The target is a DUF2513 domain-containing protein: MKLQHDCVRDLLLTIEEELPLGKYFSTGSIHEKMQQYSKEDIFYTALKLLEAGYIDATEIKSIGLNDLKIKSLTYFGHLFLDNIRDDRIWVETKSAASKLSGVSLTVLAELASSYVKRKLGLV

The starting binder is a nanobody (VHH): EVQLVESGGGLVQPGRSLTLSCAASGFTSGILAGGWYRQAPGKQRELVAAILQLGDEYADSVKGRFTISRDNAKNSIYLQMNSLRPEDTALYYCAAVVKGSPGLYWGQGTQVTVSS

Predicted starting complex, target first:
């Protein structure tokens, strides 16, 4: 299953914008808000964000159903989103990622951070 | 409209301290990253210190003497300058990257003069 980078950003934005404190979204709820992506892409993206520590969620395993109960962005999820919410940073991040093979969320985050450092004259 | 206003510059004796302040306004999103830069007469502007989401960085010439910090509630960036030397004499500029906005925003500068 290939990680869709635009789905990563869109999912984080949707959680920030629409998920109230103390509530949760299922992947089905997210899909209703992000119908441009398949349910499978949304579930896979959310699972990778959980594994990376960018969202807080609980896996729900029931007979014939795997889902996520998405609760919030984590501290590091907010930091990552703050770097990539800007369209110019995001375009540059994706451009840099396209030159690499098998870009993980960690590498994606490092690429976005590097762009901010360059704007400040650090690299 | 994003605005950065520096303050706290002045004339000080060598070995003394100053605190520079940079107040940012014109946005609700917050500061993503920022820095202090300086330009002495006849020299190029140089980065003095930068503050990122995680960590800070300093020019070698100021390490151990200068400290950058921020107050996110006030959208402000500070530079604590200790053990000032005549070589620190410059026009000091604040710059910031604002969350969700394009570009690097600059202040007008505040003069620091270190002289006997």
């Amino acid at each position: 299953m290939k990680l869709q980078h635009d789905c990563v950003r869109d999912l984080l934005l949707t959680i920030e914008e629409e998920l109230p404190l103390g509530k949760y979204f299922s992947t089905g709820s997210i899909h209703e808000k992000m119908q441009q992506y398949s349910k499978e892409d949304i579930f896979y993206t959310a699972l990778k964000l959980l594994e990376a520590g960018y969202i807080d969620a609980t896996e729900i395993k029931s007979i014939g159903l795997n889902d996520l109960k998405i609760k919030s962005l984590t501290y590091f999820g907010h930091l990552f989103l703050d770097n990539i919410r800007d369209d110019r940073i995001w375009v540059e991040t994706k451009s840099a990622a396209s030159k690499l093979s098998g870009v993980s969320l960690t590498v994606l985050a490092e690429l976005a951070s590097s762009y901010v450092k360059r704007k400040l004259g650090l690299v | 409209e994003v605005q950065l206003v520096e303050s706290g510059g002045g004339l000080v004796q060598p070995g003394r301290s100053l605190t520079l302040s940079c107040a940012a306004s014109g946005f609700t999103s917050g500061i993503l990253a920022g820095g202090w830069y300086r330009q002495a007469p006849g020299k190029q502007r140089e980065l003095v210190a930068a503050i990122l989401q995680l960590g800070d960085e300093y020019a070698d010439s100021v390490k151990g003497r200068f400290t950058i910090s921020r107050d996110n509630a006030k959208n402000s960036i500070y530079l604590q300058m200790n053990s000032l030397r005549p070589e620190d004499t410059a026009l000091y500029y604040c710059a910031a990257v604002v969350k969700g906005s394009p570009g690097l925003y600059w202040g007008q500068g505040t003069q620091v003069t270190v002289s006997s």

The site is mostly helical, taking in target residues between Tyr75 and Ile89 and between Tyr115 and Leu122. It mixes hydrophobic side chains, such as Leu79, Val116 and Leu120, with polar and charged ones, such as Asp82, Asn83 and Lys119. Numbering runs sequentially along each chain and follows no antibody scheme.

All structures and outcomes are computed, with each effect drawn from a comparison of modelled interfaces rather than from measurement. Each mutant is made from, and compared with, the baseline, meaning the best design so far.

Ser101, in the binder's CDR3, only grazes target Asp86. Does S101H reduce the binder's predicted affinity?

Prediction: No, it leaves it about the same. His101 also just brushes Asp86, which suggests that the larger ring finds nothing more to engage. The starting design remains the baseline.

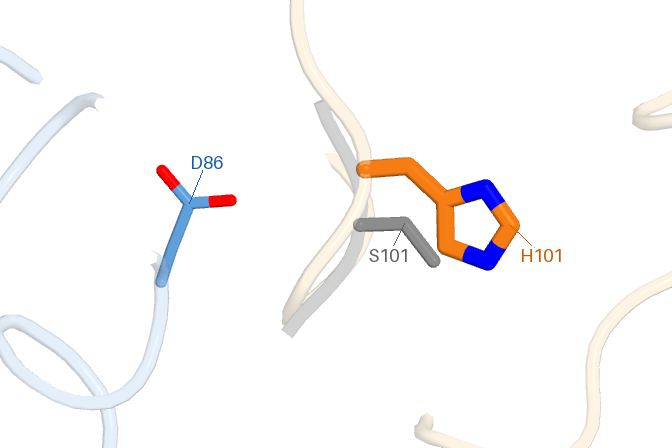
S101H is shown with target Asp86, with the old side chain in gray, the new one in orange and the target residue in blue. Each close-up shows one of several predicted models, with close polar atoms joined by dashes; only those that persist from model to model count as bonds in the text.

Gly100 of CDR3 lies at the fringe of target Arg85 and Asp86. Is modelled binding tighter or looser after G100T?

Prediction: Neither, really. Thr100 is just as marginal, and although binder Pro102 now rests against target Asp86 and Arg88, that apparently adds little. Gly100 stays.

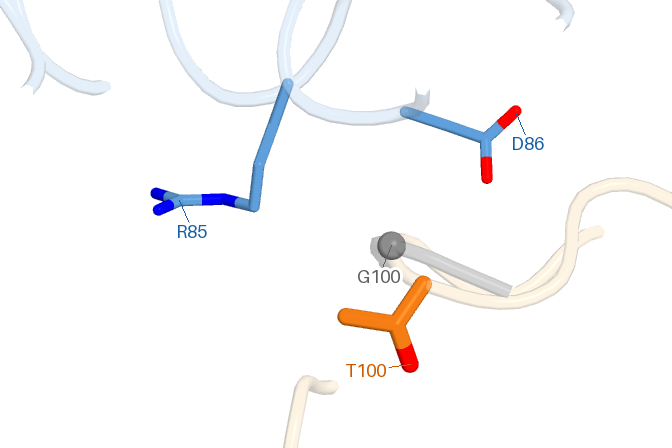
G100T is shown beside target Arg85 and Asp86.

Gln53 of CDR2 lies against target Leu79 and hydrogen bonds to its backbone and to target Asn83. Is Q53P expected to be bad news for binding?

Prediction: Yes, very bad news. The mutant cannot be placed on the target with confidence. Proline has no side-chain amide and restricts the backbone, so it probably removes the hydrogen bonds and may distort the loop. Gln53 is kept.

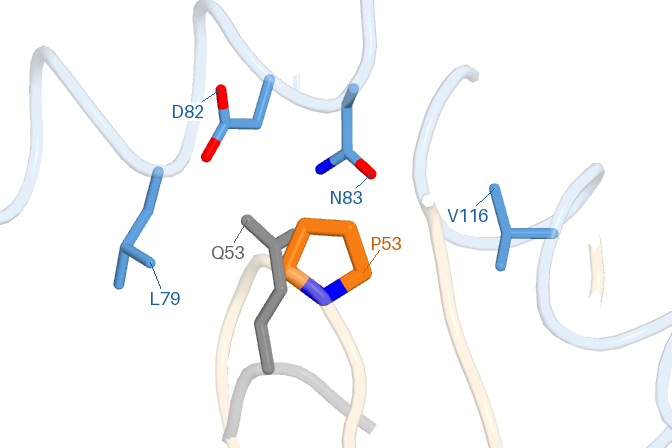
Q53P is shown with target Leu79, Asp82, Asn83 and Val116.

Glu57 of CDR2 rests against target Leu122. Does E57L lower the computed affinity?

Prediction: Yes, sharply, and no reliable binding arrangement emerges. Leucine might seem a natural partner for another leucine, and the old contact does not explain the loss. Perhaps this position also faces water and needs a polar tip. Glu57 stays.

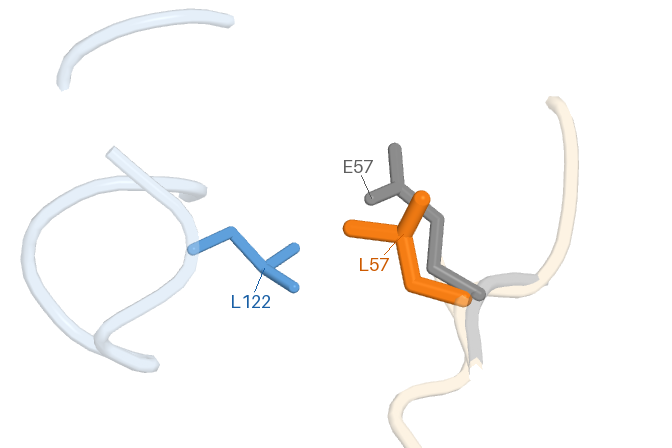
The E57L mutant is laid onto the earlier design's pose, beside target Leu122.

Pro102 of CDR3 makes only glancing contact with target Asp86 and Arg88. Should we expect tighter or looser binding after P102A?

Prediction: Much tighter. The backbone of Ala102 hydrogen bonds to target Asp86 and Lys119, and the residue settles against Arg88, while binder Ala50 loses contact with target Leu122. Replacing proline frees a backbone NH and relaxes the loop, which probably lets it fit the target more closely. P102A enters the baseline.

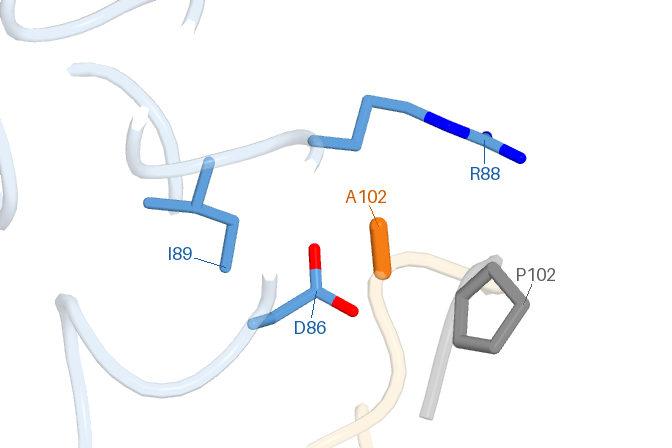
P102A is shown with target Asp86, Arg88 and Ile89.

Lys99 of CDR3 lies against target Asp82 and forms a salt bridge with it. Is K99L bad news for modelled binding?

Prediction: Yes, the loss is large. Leu99 still touches Asp82 but cannot pair with its charge. Binder Ala102 also loses its hydrogen bond to target Lys119, although Ala50 regains target Leu122. The missing salt bridge is the likeliest cause, and Lys99 is retained.

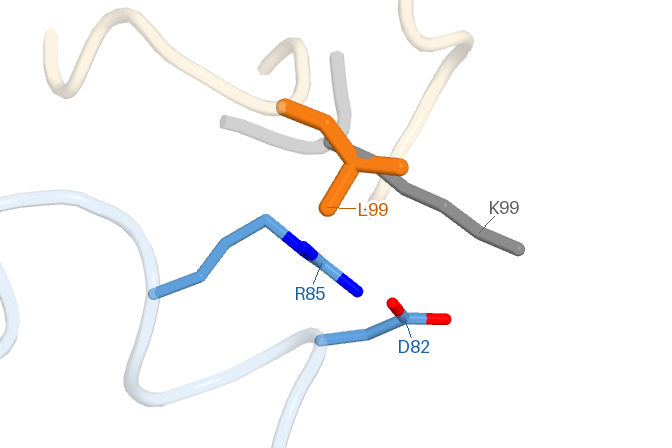
K99L is shown with target Asp82 and Arg85.

Binder Ala102 touches target Arg88 and hydrogen bonds through its own backbone to Asp86 and Lys119. Does A102N reduce the expected affinity?

Prediction: No, it leaves it much as it is. Asn102 makes the same contacts, plausibly because asparagine offers the same backbone groups and its side chain adds nothing useful. The baseline keeps alanine.

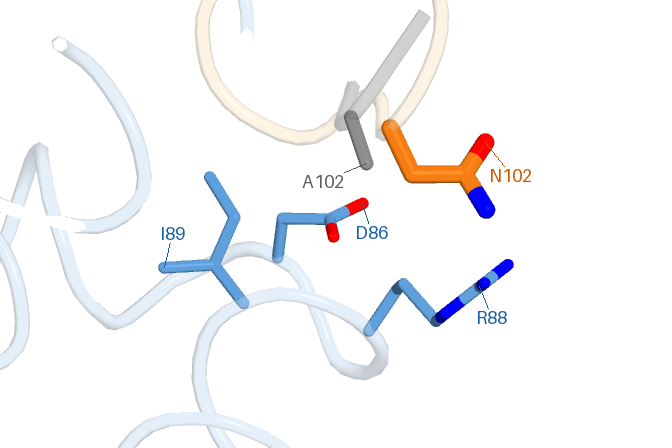
A102N is shown beside target Asp86, Arg88 and Ile89.

Val98 of CDR3 has no consistent contact with the target. Is computed binding tighter or looser after V98Q?

Prediction: Looser. Gln98 finds no lasting partner either, while binder Ala50 gains contact with target Leu122 and binder Leu54 with target Phe76. These gains do not explain the decline; the branched valine may help to shape the loop. Val98 stays.

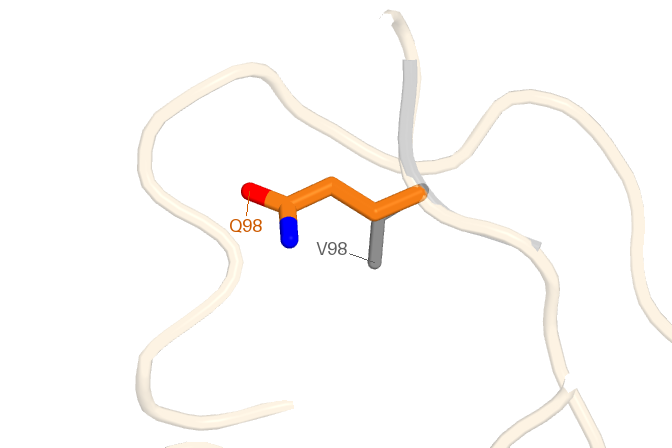
V98Q is shown with no target residue near enough to be drawn.

Val97 of CDR3 scarcely reaches target Lys119 and Leu120. Would V97M be bad news for predicted binding?

Prediction: No, it is good news. Met97 fits against target Val116 and Lys119, although binder Leu32 gives up its contact with Val116 and binder Ala102 its hydrogen bond to Lys119. The longer, flexible methionine probably covers nonpolar surface that valine cannot reach. V97M joins P102A in the baseline.

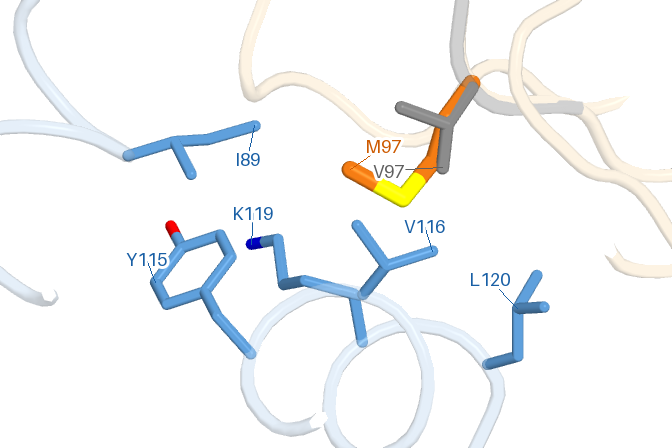
V97M is shown among target Ile89, Tyr115, Val116, Lys119 and Leu120.

Binder Ala102 now touches target Arg88 and hydrogen bonds through its backbone to Asp86. Does A102L reduce the modelled affinity?

Prediction: Yes, greatly. Leu102 preserves those contacts, but binder Gln53 loses its hydrogen bond to target Asn83. The local contacts give no explanation. Since asparagine is tolerated in the earlier baseline, leucine's somewhat larger, nonpolar bulk may nudge the binder out of position. Ala102 is kept.

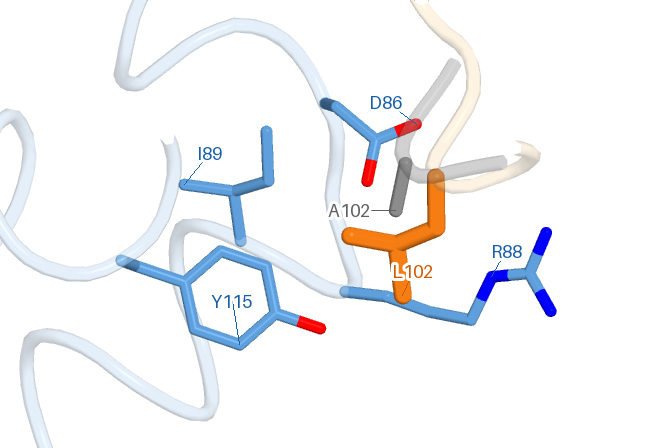
A102L is shown with target Asp86, Arg88, Ile89 and Tyr115.

Leu104 of CDR3 lightly brushes target Lys119 and Leu120. Is tighter or looser binding expected after L104W?

Prediction: Far looser. The mutant's placement is too uncertain for its contacts to be read. Light contact need not mean spare room, and the large indole ring may crowd the target helix or the binder's own loop. Leu104 stays.

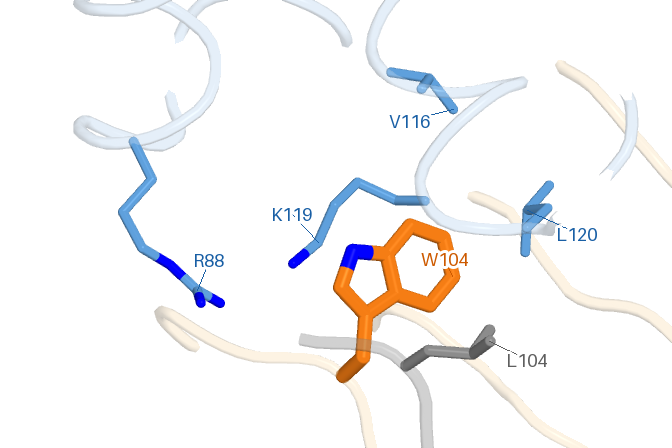
L104W is shown with target Arg88, Val116, Lys119 and Leu120.

Binder Lys99 still leans on target Asp82 and pairs with its charge. Is K99R bad news for computed binding?

Prediction: Yes, it is. Arg99 retains both the contact and the salt bridge, so the contacts do not account for the drop. Taken with K99L, this suggests that positive charge matters but that lysine's slimmer tip fits better than a broad guanidinium group. Lys99 remains.

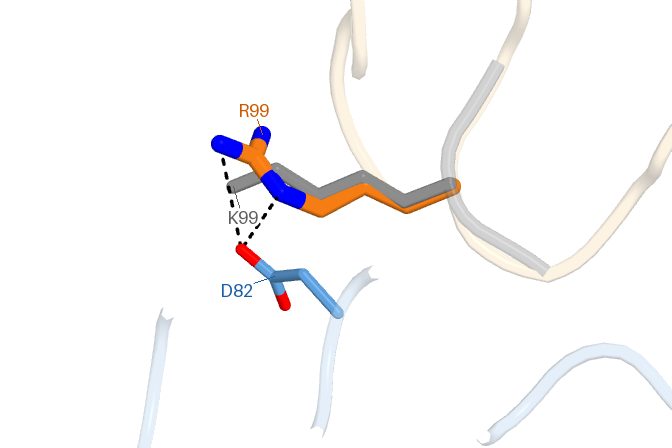
K99R is shown beside target Asp82.

Ile51 of CDR2 has only a faint contact with target Leu120. Does I51V lower the predicted affinity?

Prediction: No, it is essentially unchanged. Val51 is equally peripheral, so the carbon atom removed probably contributes little to the interface. The baseline keeps Ile51.

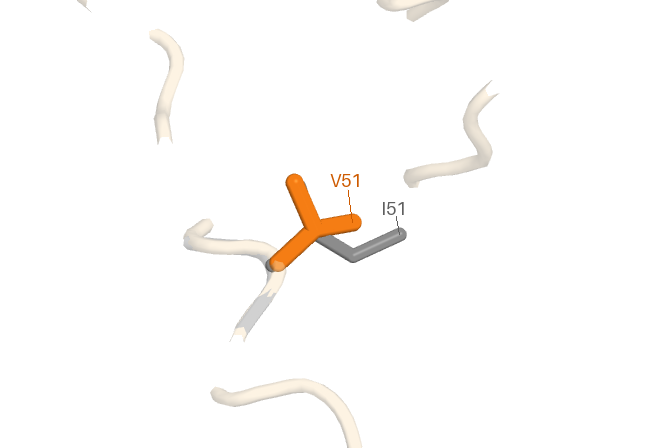
I51V is shown without target residues, as none is close enough to be drawn.

Leu32 of CDR1 sits against target Asp82 and Asn83. Is modelled binding tighter or looser after L32Y?

Prediction: Much looser, with no dependable placement on the target. A tyrosine hydroxyl could in principle suit these polar neighbors, but the long, rigid ring probably does not fit the space that leucine occupies. Leu32 is retained.

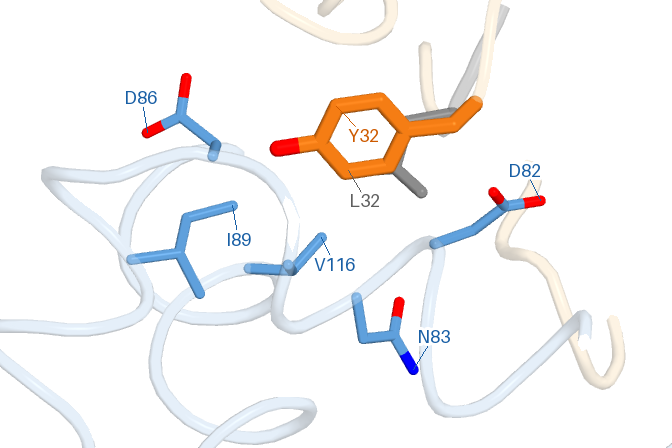
L32Y is shown among target Asp82, Asn83, Asp86, Ile89 and Val116.

Gly103 of CDR3 makes no lasting contact with the target. Is G103D expected to be bad news for binding?

Prediction: No, the news is good. Asp103 forms a salt bridge with target Arg88. Binder Ala102 loses its hydrogen bond to target Asp86 but now nestles against Ile89 and Tyr115. The charge pair and this closer fit probably outweigh the lost bond. G103D is added to the baseline.

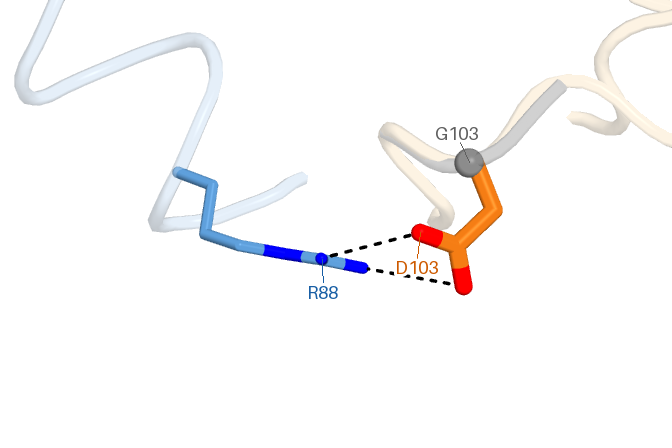
G103D is shown beside target Arg88.

Binder Gln53 still touches target Leu79 and hydrogen bonds to its backbone and to Asn83. Does Q53R reduce the computed affinity?

Prediction: Yes, it reduces it. Arg53 stays against Leu79 but trades the hydrogen bonds for a salt bridge with target Asp82, while binder Leu52 shifts from target Leu122 to Leu120. Asp82 already pairs with binder Lys99, so another positive partner may be poor compensation for glutamine's amide. Gln53 stays.

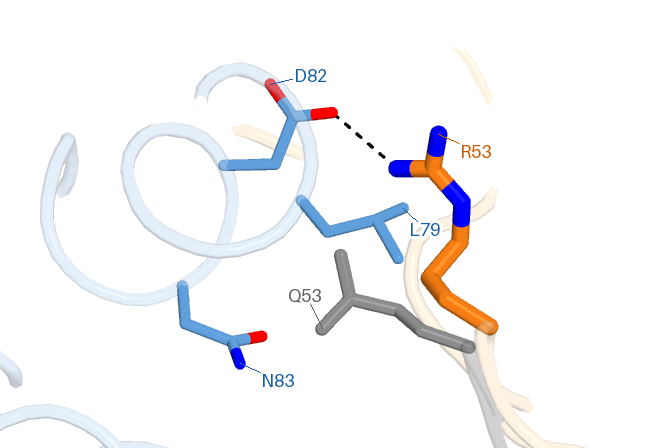
Q53R is shown with target Leu79, Asp82 and Asn83.

Gly34 of CDR1 is just within reach of target Leu120. Should we expect tighter or looser binding after G34I?

Prediction: Far looser. Ile34 makes no stable contact with the target. Binder Leu32 and Ala33 gain target Val116 and Leu120, respectively, but binder Ala50, Leu54 and Ala102 lose target Leu122, Phe76 and Tyr115. Changes across all three loops suggest that the added bulk alters how the binder sits. Gly34 is kept.

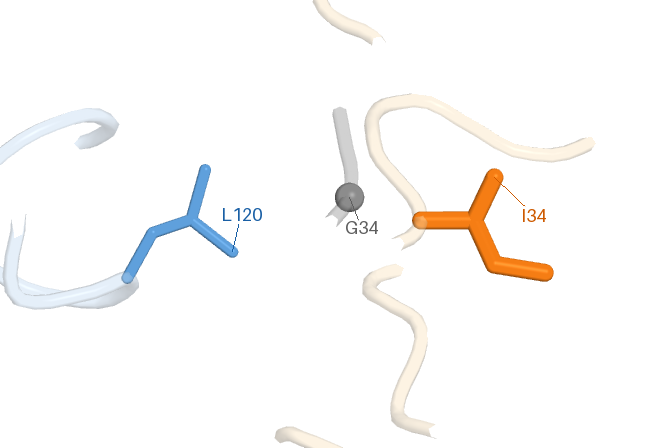
G34I is shown beside target Leu120.

The best design overall carries V97M/P102A/G103D. It is predicted to bind far better than the start, and its interface is modelled with confidence.

Its sequence is: EVQLVESGGGLVQPGRSLTLSCAASGFTSGILAGGWYRQAPGKQRELVAAILQLGDEYADSVKGRFTISRDNAKNSIYLQMNSLRPEDTALYYCAAMVKGSADLYWGQGTQVTVSS

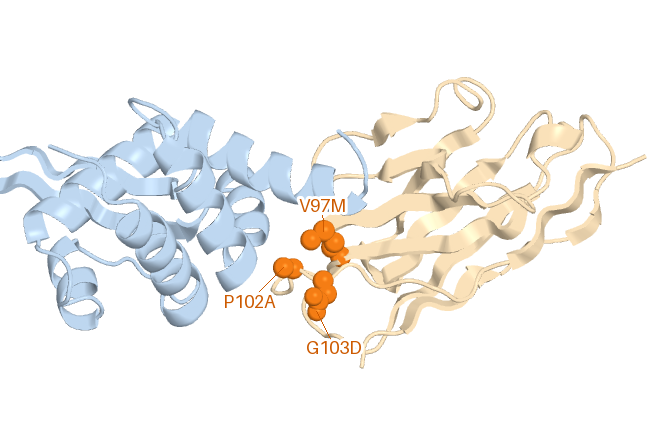
The final complex is shown with the target in pale blue, the binder in pale orange and the side chains that differ from the start as orange spheres.

Around target Leu79, Asp82 and Asn83, the predictions favor closely matched binder side chains: a hydrogen-bonding glutamine at 53, a lysine at 99 and a leucine at 32, with Leu54 covering target Phe76 and Leu79. Around target Leu120 and Leu122, the modelled interface rests on binder Leu47, Ala50, Leu52 and Glu57, along with Tyr37, which hydrogen bonds to the Leu120 backbone. Of this second group only Glu57 is varied, and it is strongly preferred to leucine.

In CDR3, the predictions favor a long, flexible hydrophobic residue at 97 to reach target Val116 and Lys119, a modest residue such as alanine at 102, and a negative charge at 103 to meet target Arg88. The substitutions tried at binder positions 51, 100 and 101 make little difference. The predictions argue against proline at 53 or 102, arginine in place of Gln53 or Lys99, loss of the charge at 99, glutamine at 98, and bulky replacements at 32, 34, 102 and 104.